User: The target is an MmcQ/YjbR family DNA-binding protein from a Clostridiales bacterium: MNPQEILDYCLTKPGAYLECPFGPEPICARVEGRIFAQVYPSRGWVTLKCEPVQGIIWREQYPQAVRHGYHCPLVQQPYNNTIHLDGMVENGLLLEMIRHSYNRALASLNRTARARVEKGDTAE

The starting nanobody, numbered sequentially, is: EVQLVESGGGLVQAGGSLRLFCAASGFSISDYSMAWLRQAPGKRREWVALIFSSGLAPYADSVKDRFTISRDNAKNTVSLQMNSLKPEDTAIYFCARLAGLTSRLWGQGTQVTVSS

Modelled complex:
């Protein structure tokens, strides 16, 4: 998958939107203000949230392609991986990593914010 | 004018099949991810299927293994084969062009009604 495909998949998530809060990149996918993907098109990278044990497992499985989060402070390193989009991580797993990150962002929301995302099934 | 036009909707019994079509005009789909979404009464639009320009096609869990999205870049069309239809699949189905940071382009939609 390339950076554009990552962004397009992120936008399929309920309540997802894109922003560039730090300049032309990373392009950030957010839900209720929480970042769940940071896409670096010029580098071919994506930074995703992870559960700490799962994050270790993926870094061990793909030690060249899955690394600690780019520009990630030490306290946040257990919760973030940067994936290099070099083809080593297969597409199906990459989609799973994005879903995992989105679900962690969703779980960090308070009850009111989570309810707004879940009401995304309501007609406009 | 840039537009998407959906067709192929209708009334079908549960367990039946339908094939939806989306015709694009004013642009080439070859450079874009294309999607099907649906909107049931009283619900927001939900994602059903996505097809990348590469041909990779992720699906919503509720339709996986029953629905198949396809693209024909030469005909500038996207299709959705829907098998083993259920009453909960009843909705207006919309074709969409995805464009990253920019607004999505939508069609007018086609009604699918699945009777029990």
């Amino acid at each position: 998958m390339n950076p554009q495909e990552i962004l397009d998949y992120c936008l399929t998530k309920p309540g997802a939107y894109l922003e560039c809060p730090f300049g032309p990149e990373p392009i950030c996918a957010r839900v209720e203000g929480r970042i769940f993907a940071q896409v670096y098109p010029s580098r071919g990278w994506v930074t995703l949230k992870c559960e700490p044990v799962q994050g270790i497992i993926w870094r061990e499985q793909y030690p060249q392609a899955v690394r600690h989060g780019y520009h990630c402070p030490l306290v946040q390193q257990p919760y973030n991986n940067t994936i290099h989009l070099d083809g080593m991580v297969e597409n199906g797993l990459l989609l799973e990593m994005i879903r995992h990150s989105y679900n962690r962002a969703l779980a960090s929301l308070n009850r009111t914010a989570r309810a707004r995302v879940e009401k995304g099934d309501t007609a406009e | 004018e840039v537009q998407l036009v959906e067709s192929g909707g209708g009334l079908v019994q549960a367990g039946g099949s339908l094939r939806l079509f989306c015709a694009a005009s004013g642009f080439s789909i070859s450079d874009y991810s294309m999607a099907w979404l649906r909107q049931a009464p009283g619900k927001r639009r939900e994602w059903v299927a996505l097809i990348f320009s590469s041909g990779l096609a992720p699906y919503a869990d509720s339709v996986k293994d029953r629905f198949t999205i396809s693209r024909d870049n030469a005909k500038n069309t996207v299709s959705l084969q829907m098998n083993s239809l259920k009453p909960e699949d009843t909705a207006i189905y919309f074709c969409a062009r995805l464009a990253g940071l920019t607004s999505r382009l939508w069609g007018q939609g086609t009604q699918v009604t699945v009777s029990s």

Model: All structures and binding effects here are computed predictions, not measurements.

User: Are the nanobody substitutions Gly100 to Ser and Leu101 to Phe harmful or helpful?

Model: Harmful, as predicted, so the starting design remains the incumbent. In CDR3, Gly100's backbone hydrogen bond to target Asp8 gives way to a serine that only grazes target Leu11. Phe101 meets target Leu18 and Ile27 as leucine does, so the lost bond may be the cost.

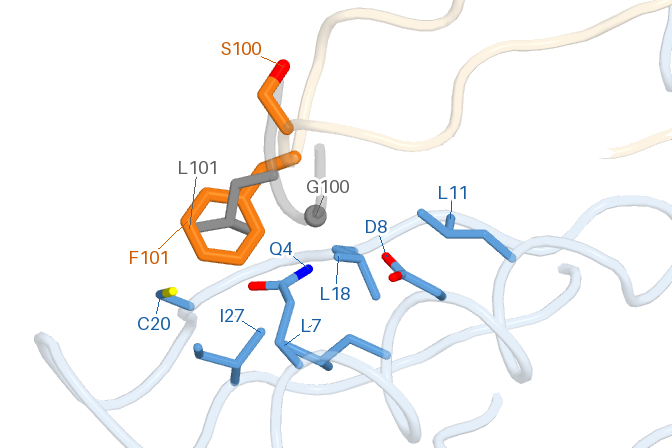
Gly100 to Ser and Leu101 to Phe near target Asp8, Leu11, Leu18 and Ile27, with old side chains gray, new ones orange and target residues blue. Here and below, any dashes link polar atoms that lie close in one sampled model; the description keeps to bonds found in a majority of the models.

User: Might Leu50 to Tyr with Leu98 to His bind more poorly?

Model: Yes, much poorer binding is expected. Leu50 in CDR2 rests against target Tyr9, and Leu98 in CDR3 against target Asp8. The variant has no reliable placement, perhaps because polar rings fit these sites badly.

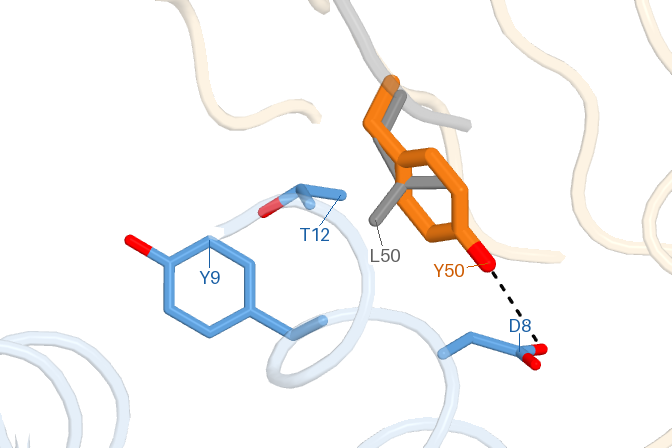
Leu50 to Tyr near target Asp8, Tyr9 and Thr12.

User: Do Ser33 to Ile and Leu56 to Ile make a better or worse binder?

Model: A far worse one in the prediction, with no dependable pose. Isoleucine cannot supply the hydrogen bond from CDR1's Ser33 to target Asp8. In CDR2, it also reshapes position 56, which lies against target Met1 and Asn91.

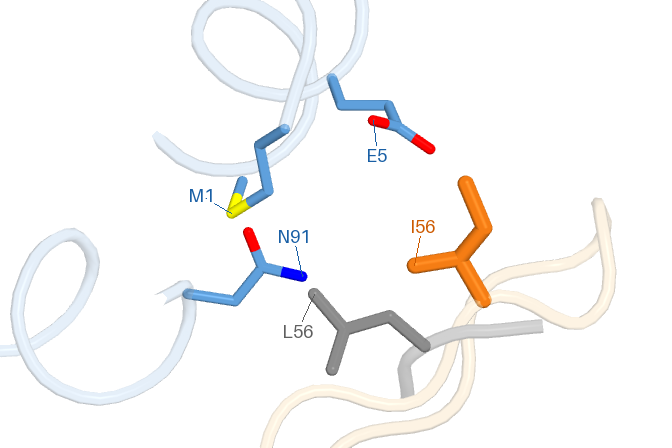
Leu56 to Ile near target Met1 and Asn91.

User: Does Phe52 to Asn with Gly100 to Leu at least match the incumbent?

Model: No, it is predicted to fall far short. CDR2 loses the ring covering target Met1 and Glu5, while CDR3 gains bulk where its backbone bonds to target Asp8. The resulting pose is too uncertain to interpret.

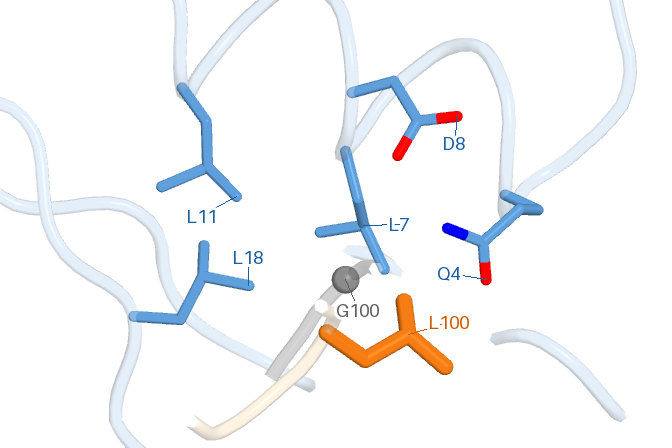
Gly100 to Leu near target Gln4, Asp8 and Leu11.

User: Do Leu98 to Met and Leu101 to Phe gain affinity?

Model: Yes, predicted affinity improves, making this the incumbent. Met98 still meets target Asp8 and Phe101 target Leu18 and Ile27, while the nanobody's Arg104 loses its hydrogen bond to the target's Leu11 backbone. A flexible methionine and broader ring may fit better, but the contacts don't explain the gain.

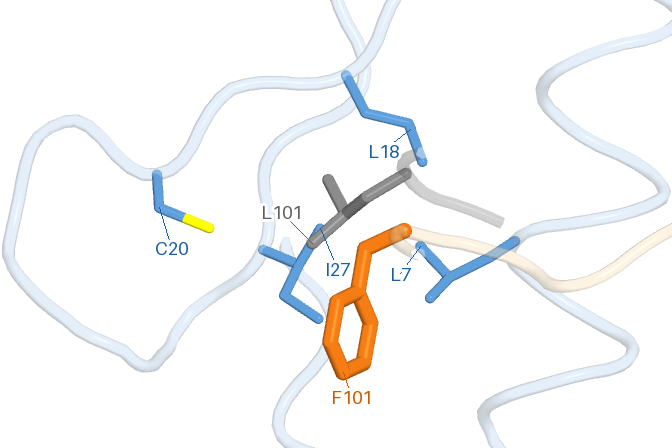
Leu101 to Phe near target Leu18, Cys20 and Ile27.

User: Which way do Ser53 to Pro and Gly100 to Ser move binding?

Model: Upward in the prediction, and both are kept. Position 53 only skims target Glu5 either way, though proline may stiffen CDR2. Ser100 trades the backbone bond to target Asp8 for a hydrogen bond to target Gln4. It lacks that partner in the first round, so its value seems to depend on its surroundings.

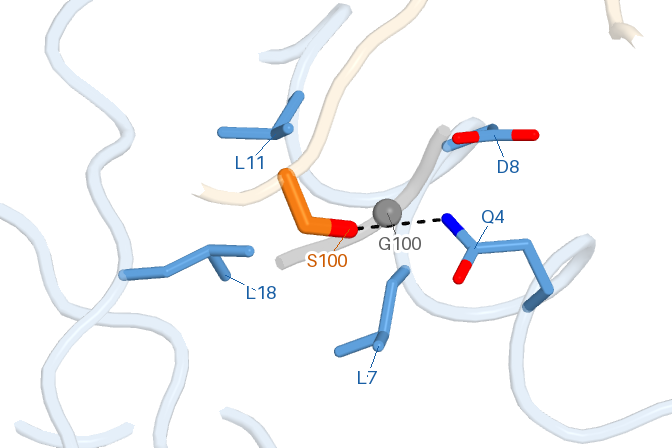
Gly100 to Ser near target Gln4 and Asp8.

User: Do Leu50 to Asn and Ser54 to Thr help or harm?

Model: They are predicted to do great harm. Thr54 in CDR2 gains a hydrogen bond to target Glu5, but Asn50 gives up leucine's packing against target Tyr9 and Thr12, only brushing the latter and Asp8. Losing that nonpolar contact plausibly outweighs the bond.

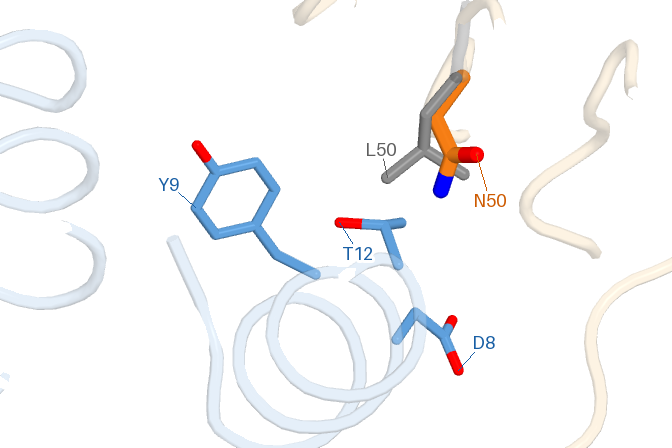
Leu50 to Asn near target Asp8, Tyr9 and Thr12.

User: Should I expect poorer binding from Ser54 to Arg with Ser100 to Tyr?

Model: Yes, poorer binding is predicted. Arg54 forms a salt bridge with target Glu5, and Tyr100 lies against target Gln4, Leu7 and Leu18. These additions apparently fail to repay the lost hydrogen bond to Gln4 or the cost of accommodating larger side chains.

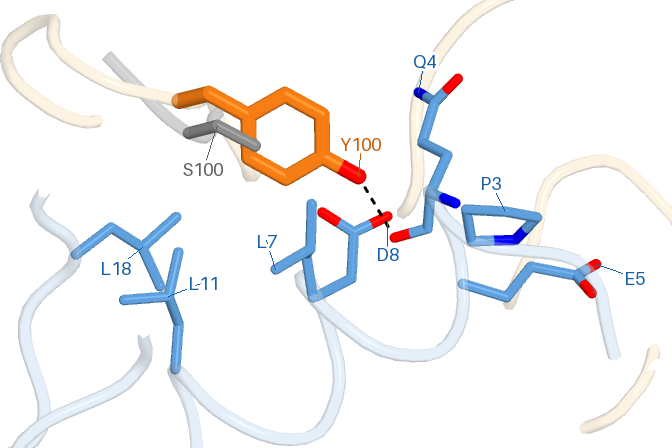
Ser100 to Tyr near target Gln4, Leu7 and Leu18.

User: Is the binder better or worse with Ser54 to His and Arg104 to Leu?

Model: Much worse, computationally. His54 hydrogen-bonds to target Glu5, and the nanobody's Pro53 settles against it too. However, its Leu56 leaves target Met1, and position 104 in CDR3 loses its light touch on target Leu11. Again, more contact with Glu5 doesn't ensure a gain.

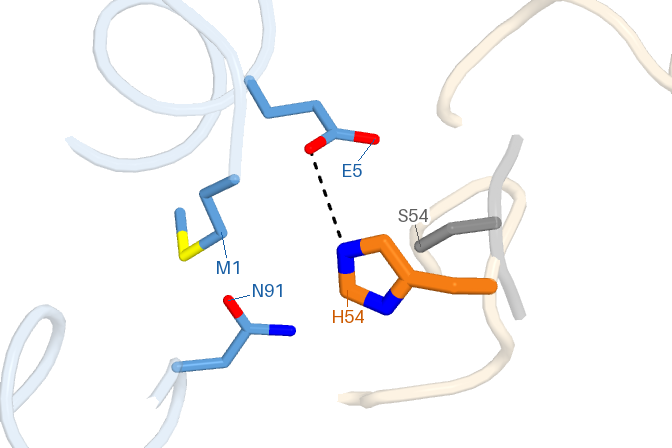
Ser54 to His near target Met1 and Glu5.

User: Does Pro58 to Ala with Ser100 to Glu clear the incumbent's bar?

Model: No, the prediction puts it far below. Ala58 in CDR2 still touches target Tyr9, but lacks proline's rigidity. Glu100 loses the hydrogen bond to target Gln4 and only grazes it, Leu11 and Leu18. A negative charge may be unwelcome near those leucines and target Asp8.

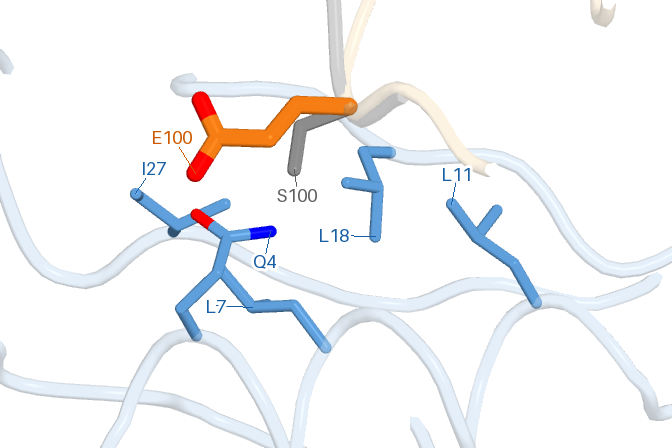
Ser100 to Glu near target Gln4, Leu11 and Leu18.

User: Is there an affinity gain from Ser54 to Thr with Ser100 to Gly?

Model: No, predicted affinity drops. Gly100 regains the backbone bond to target Asp8 but forfeits the bond to target Gln4, and Thr54 finds no stable partner. The nanobody's framework Arg44 picks up target Asp121, while its Leu56 loses target Met1. This fits serine now being preferable at 100, without isolating it.

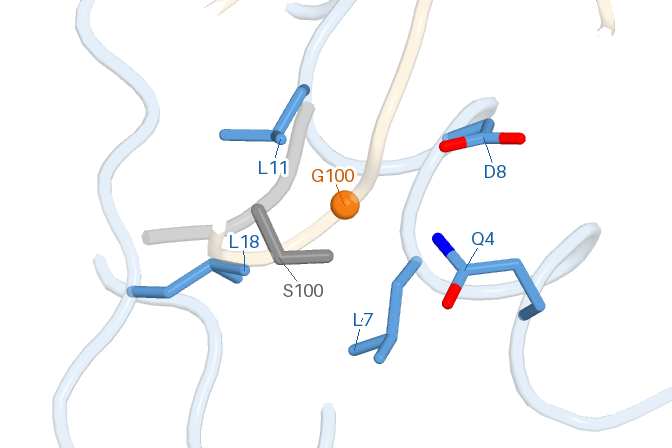
Ser100 to Gly near target Gln4 and Asp8.

User: Where do Phe52 to Tyr and Pro53 to Phe take binding?

Model: Sharply downward in the prediction, leaving no trustworthy pose. A hydroxyl joins the ring that covers target Met1 and Glu5, and a bulky residue replaces the neighbouring proline. Either could disturb CDR2.

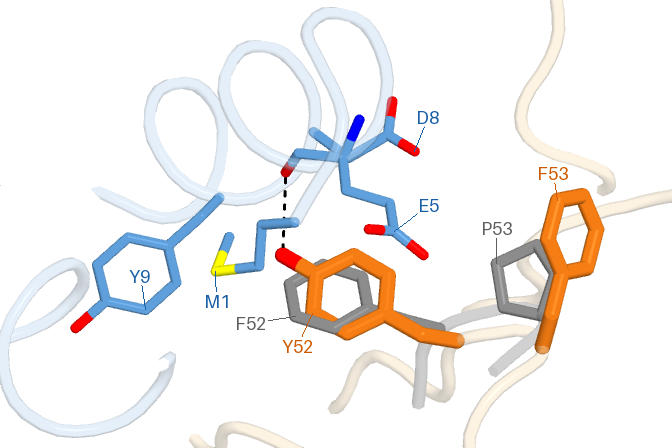
Phe52 to Tyr and Pro53 to Phe near target Met1, Glu5 and Tyr9.

User: Are Asp31 to Gly and Leu56 to Phe harmful or helpful?

Model: Helpful, as predicted, and this becomes the incumbent. Phe56 keeps target Met1 and Asn91 and also reaches target Leu95, although the nanobody's Leu50 loses target Thr12. The ring plausibly covers this largely nonpolar patch better. Position 31 in CDR1 has no lasting contact either way, but could contribute indirectly.

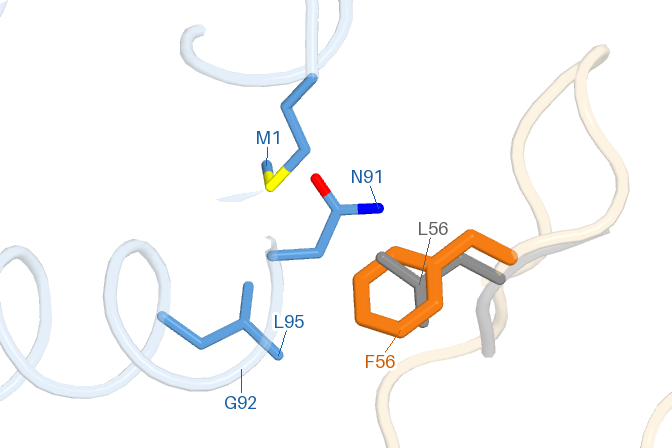
Leu56 to Phe near target Met1, Asn91 and Leu95.

User: Might Leu50 to Asp with Arg104 to Ser weaken binding?

Model: Yes, far weaker binding is expected, with no credible pose. Aspartate puts a negative charge where leucine meets target Asp8 and Tyr9, inviting repulsion. Arg104's hydrogen bond to the target's Leu11 backbone, present again in the incumbent, is probably beyond serine's reach.

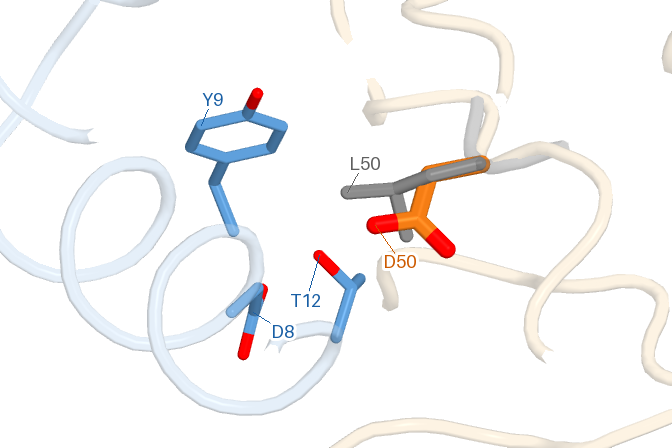
Leu50 to Asp, laid onto the earlier design's pose, near target Asp8 and Tyr9.

User: Do Leu50 to Phe and Phe101 to Val give a better or worse binder?

Model: A much worse one is predicted, and its placement is uncertain. Phenylalanine may crowd target Asp8 and Tyr9, while valine is probably too short to span target Leu18, Cys20 and Ile27 as Phe101 does.

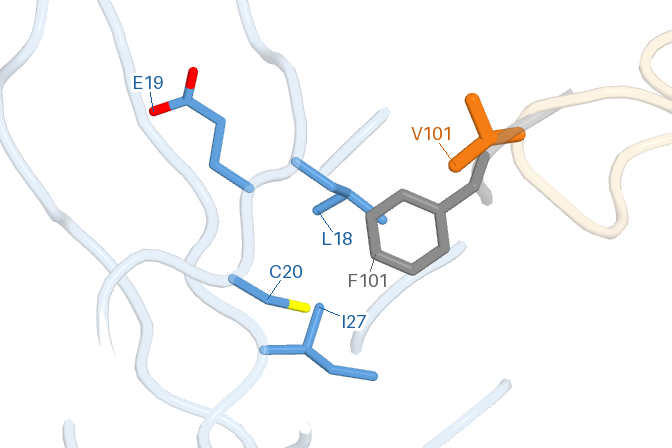
Phe101 to Val, laid onto the earlier design's pose, near target Leu18, Cys20 and Ile27.

User: Is Ser54 to Phe with Phe56 to Ser at least as good as the incumbent?

Model: No, it falls far short in the prediction. Ser56 abandons target Met1, Asn91 and Leu95, while Phe54, like serine, only skims target Glu5. The nanobody's Arg44 also loses target Pro14 and its bond to the Glu118 backbone. A ring at 54 seems no replacement for one at 56.

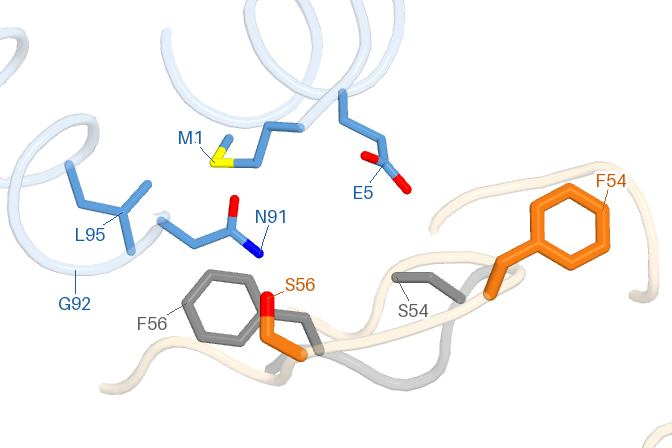
Ser54 to Phe and Phe56 to Ser near target Met1, Glu5, Asn91 and Leu95.

User: Do Phe52 to His and Pro53 to Thr raise affinity?

Model: No, predicted affinity falls steeply. His52 keeps target Glu5 but loses target Met1, and Thr53 loses proline's faint touch on Glu5. Reduced packing and a looser loop may both matter.

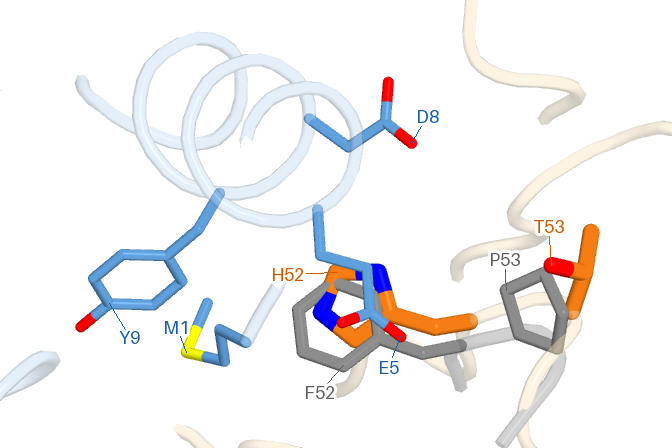
Phe52 to His and Pro53 to Thr near target Met1 and Glu5.

User: In what direction do Phe52 to Ser and Ser100 to Asn move binding?

Model: Predicted binding stays about level, and the incumbent stands. Ser52 loses target Met1 but hydrogen-bonds to target Glu5, while Asn100 keeps the bond to target Gln4 and adds target Leu18. The nanobody's Phe56 and Phe101 gain target Glu5 and Glu19 respectively, and its Leu50 loses target Tyr9. These changes seem to cancel, so a ring at 52 is not indispensable.

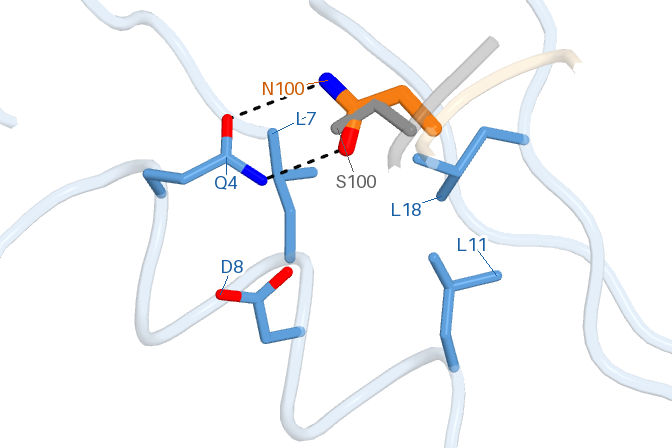
Ser100 to Asn near target Gln4 and Leu18.

User: Do Leu50 to His and Phe56 to Ser help or harm?

Model: Severe harm is predicted, with no reliable pose. Two nonpolar contacts turn polar at once: position 50 against target Asp8 and Tyr9, and position 56 against target Met1, Asn91 and Leu95.

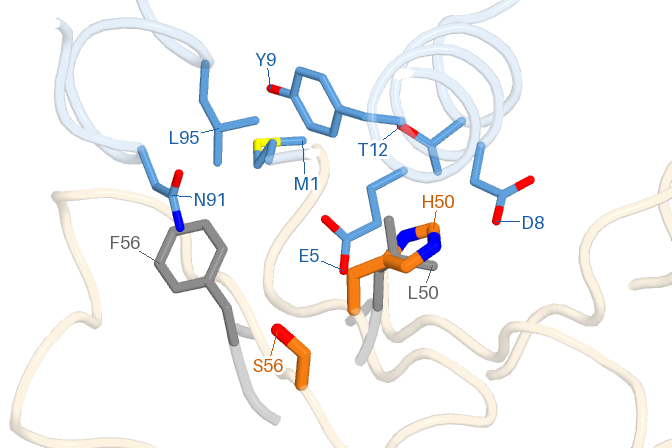
Leu50 to His and Phe56 to Ser near target Met1, Tyr9, Asn91 and Leu95.

User: Which design is best overall, and what does this target want?

Model: The best carries Asp31 to Gly, Ser53 to Pro, Leu56 to Phe, Leu98 to Met, Gly100 to Ser and Leu101 to Phe. It has a confidently modelled interface and is predicted to bind far better than the start: EVQLVESGGGLVQAGGSLRLFCAASGFSISGYSMAWLRQAPGKRREWVALIFPSGFAPYADSVKDRFTISRDNAKNTVSLQMNSLKPEDTAIYFCARMASFTSRLWGQGTQVTVSS

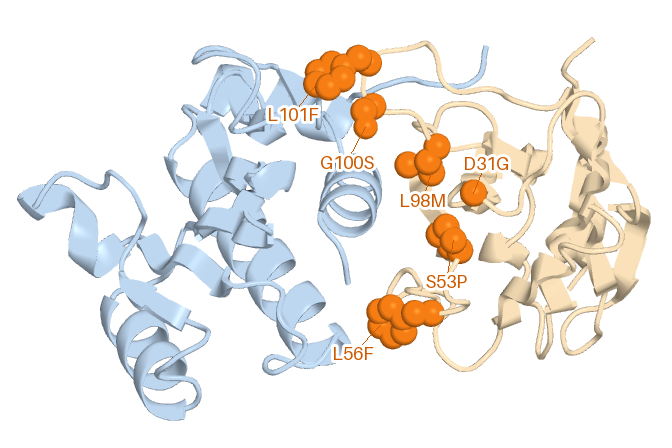
The final complex, with target pale blue, nanobody pale orange and side chains differing from the start as orange spheres.

Substitutions come in pairs, so individual preferences are inferences. The predictions favor aromatic rings on two target patches: Phe56 on Met1, Asn91 and Leu95, and Phe101 on Leu18, Cys20 and Ile27. Along the target's first helix, they favor nonpolar packing, with Trp47, Leu50 and Pro58 around target Tyr9, Met98 against target Asp8, and Phe52 over target Met1 and Glu5.

Small polar residues suit the hydrogen bonds: Ser33 to target Asp8, and Ser100 to target Gln4. Asn100 is tolerated together with Ser52. Longer polar side chains reach the target's backbone: Arg104 at Leu11, and framework Arg44 and Gln39 at Glu118 and Thr122.

The predictions discourage replacing Leu50, Pro53 or Arg104, shrinking 56 or 101, putting bulk or negative charge at 100, and enlarging Ser54 to reach target Glu5.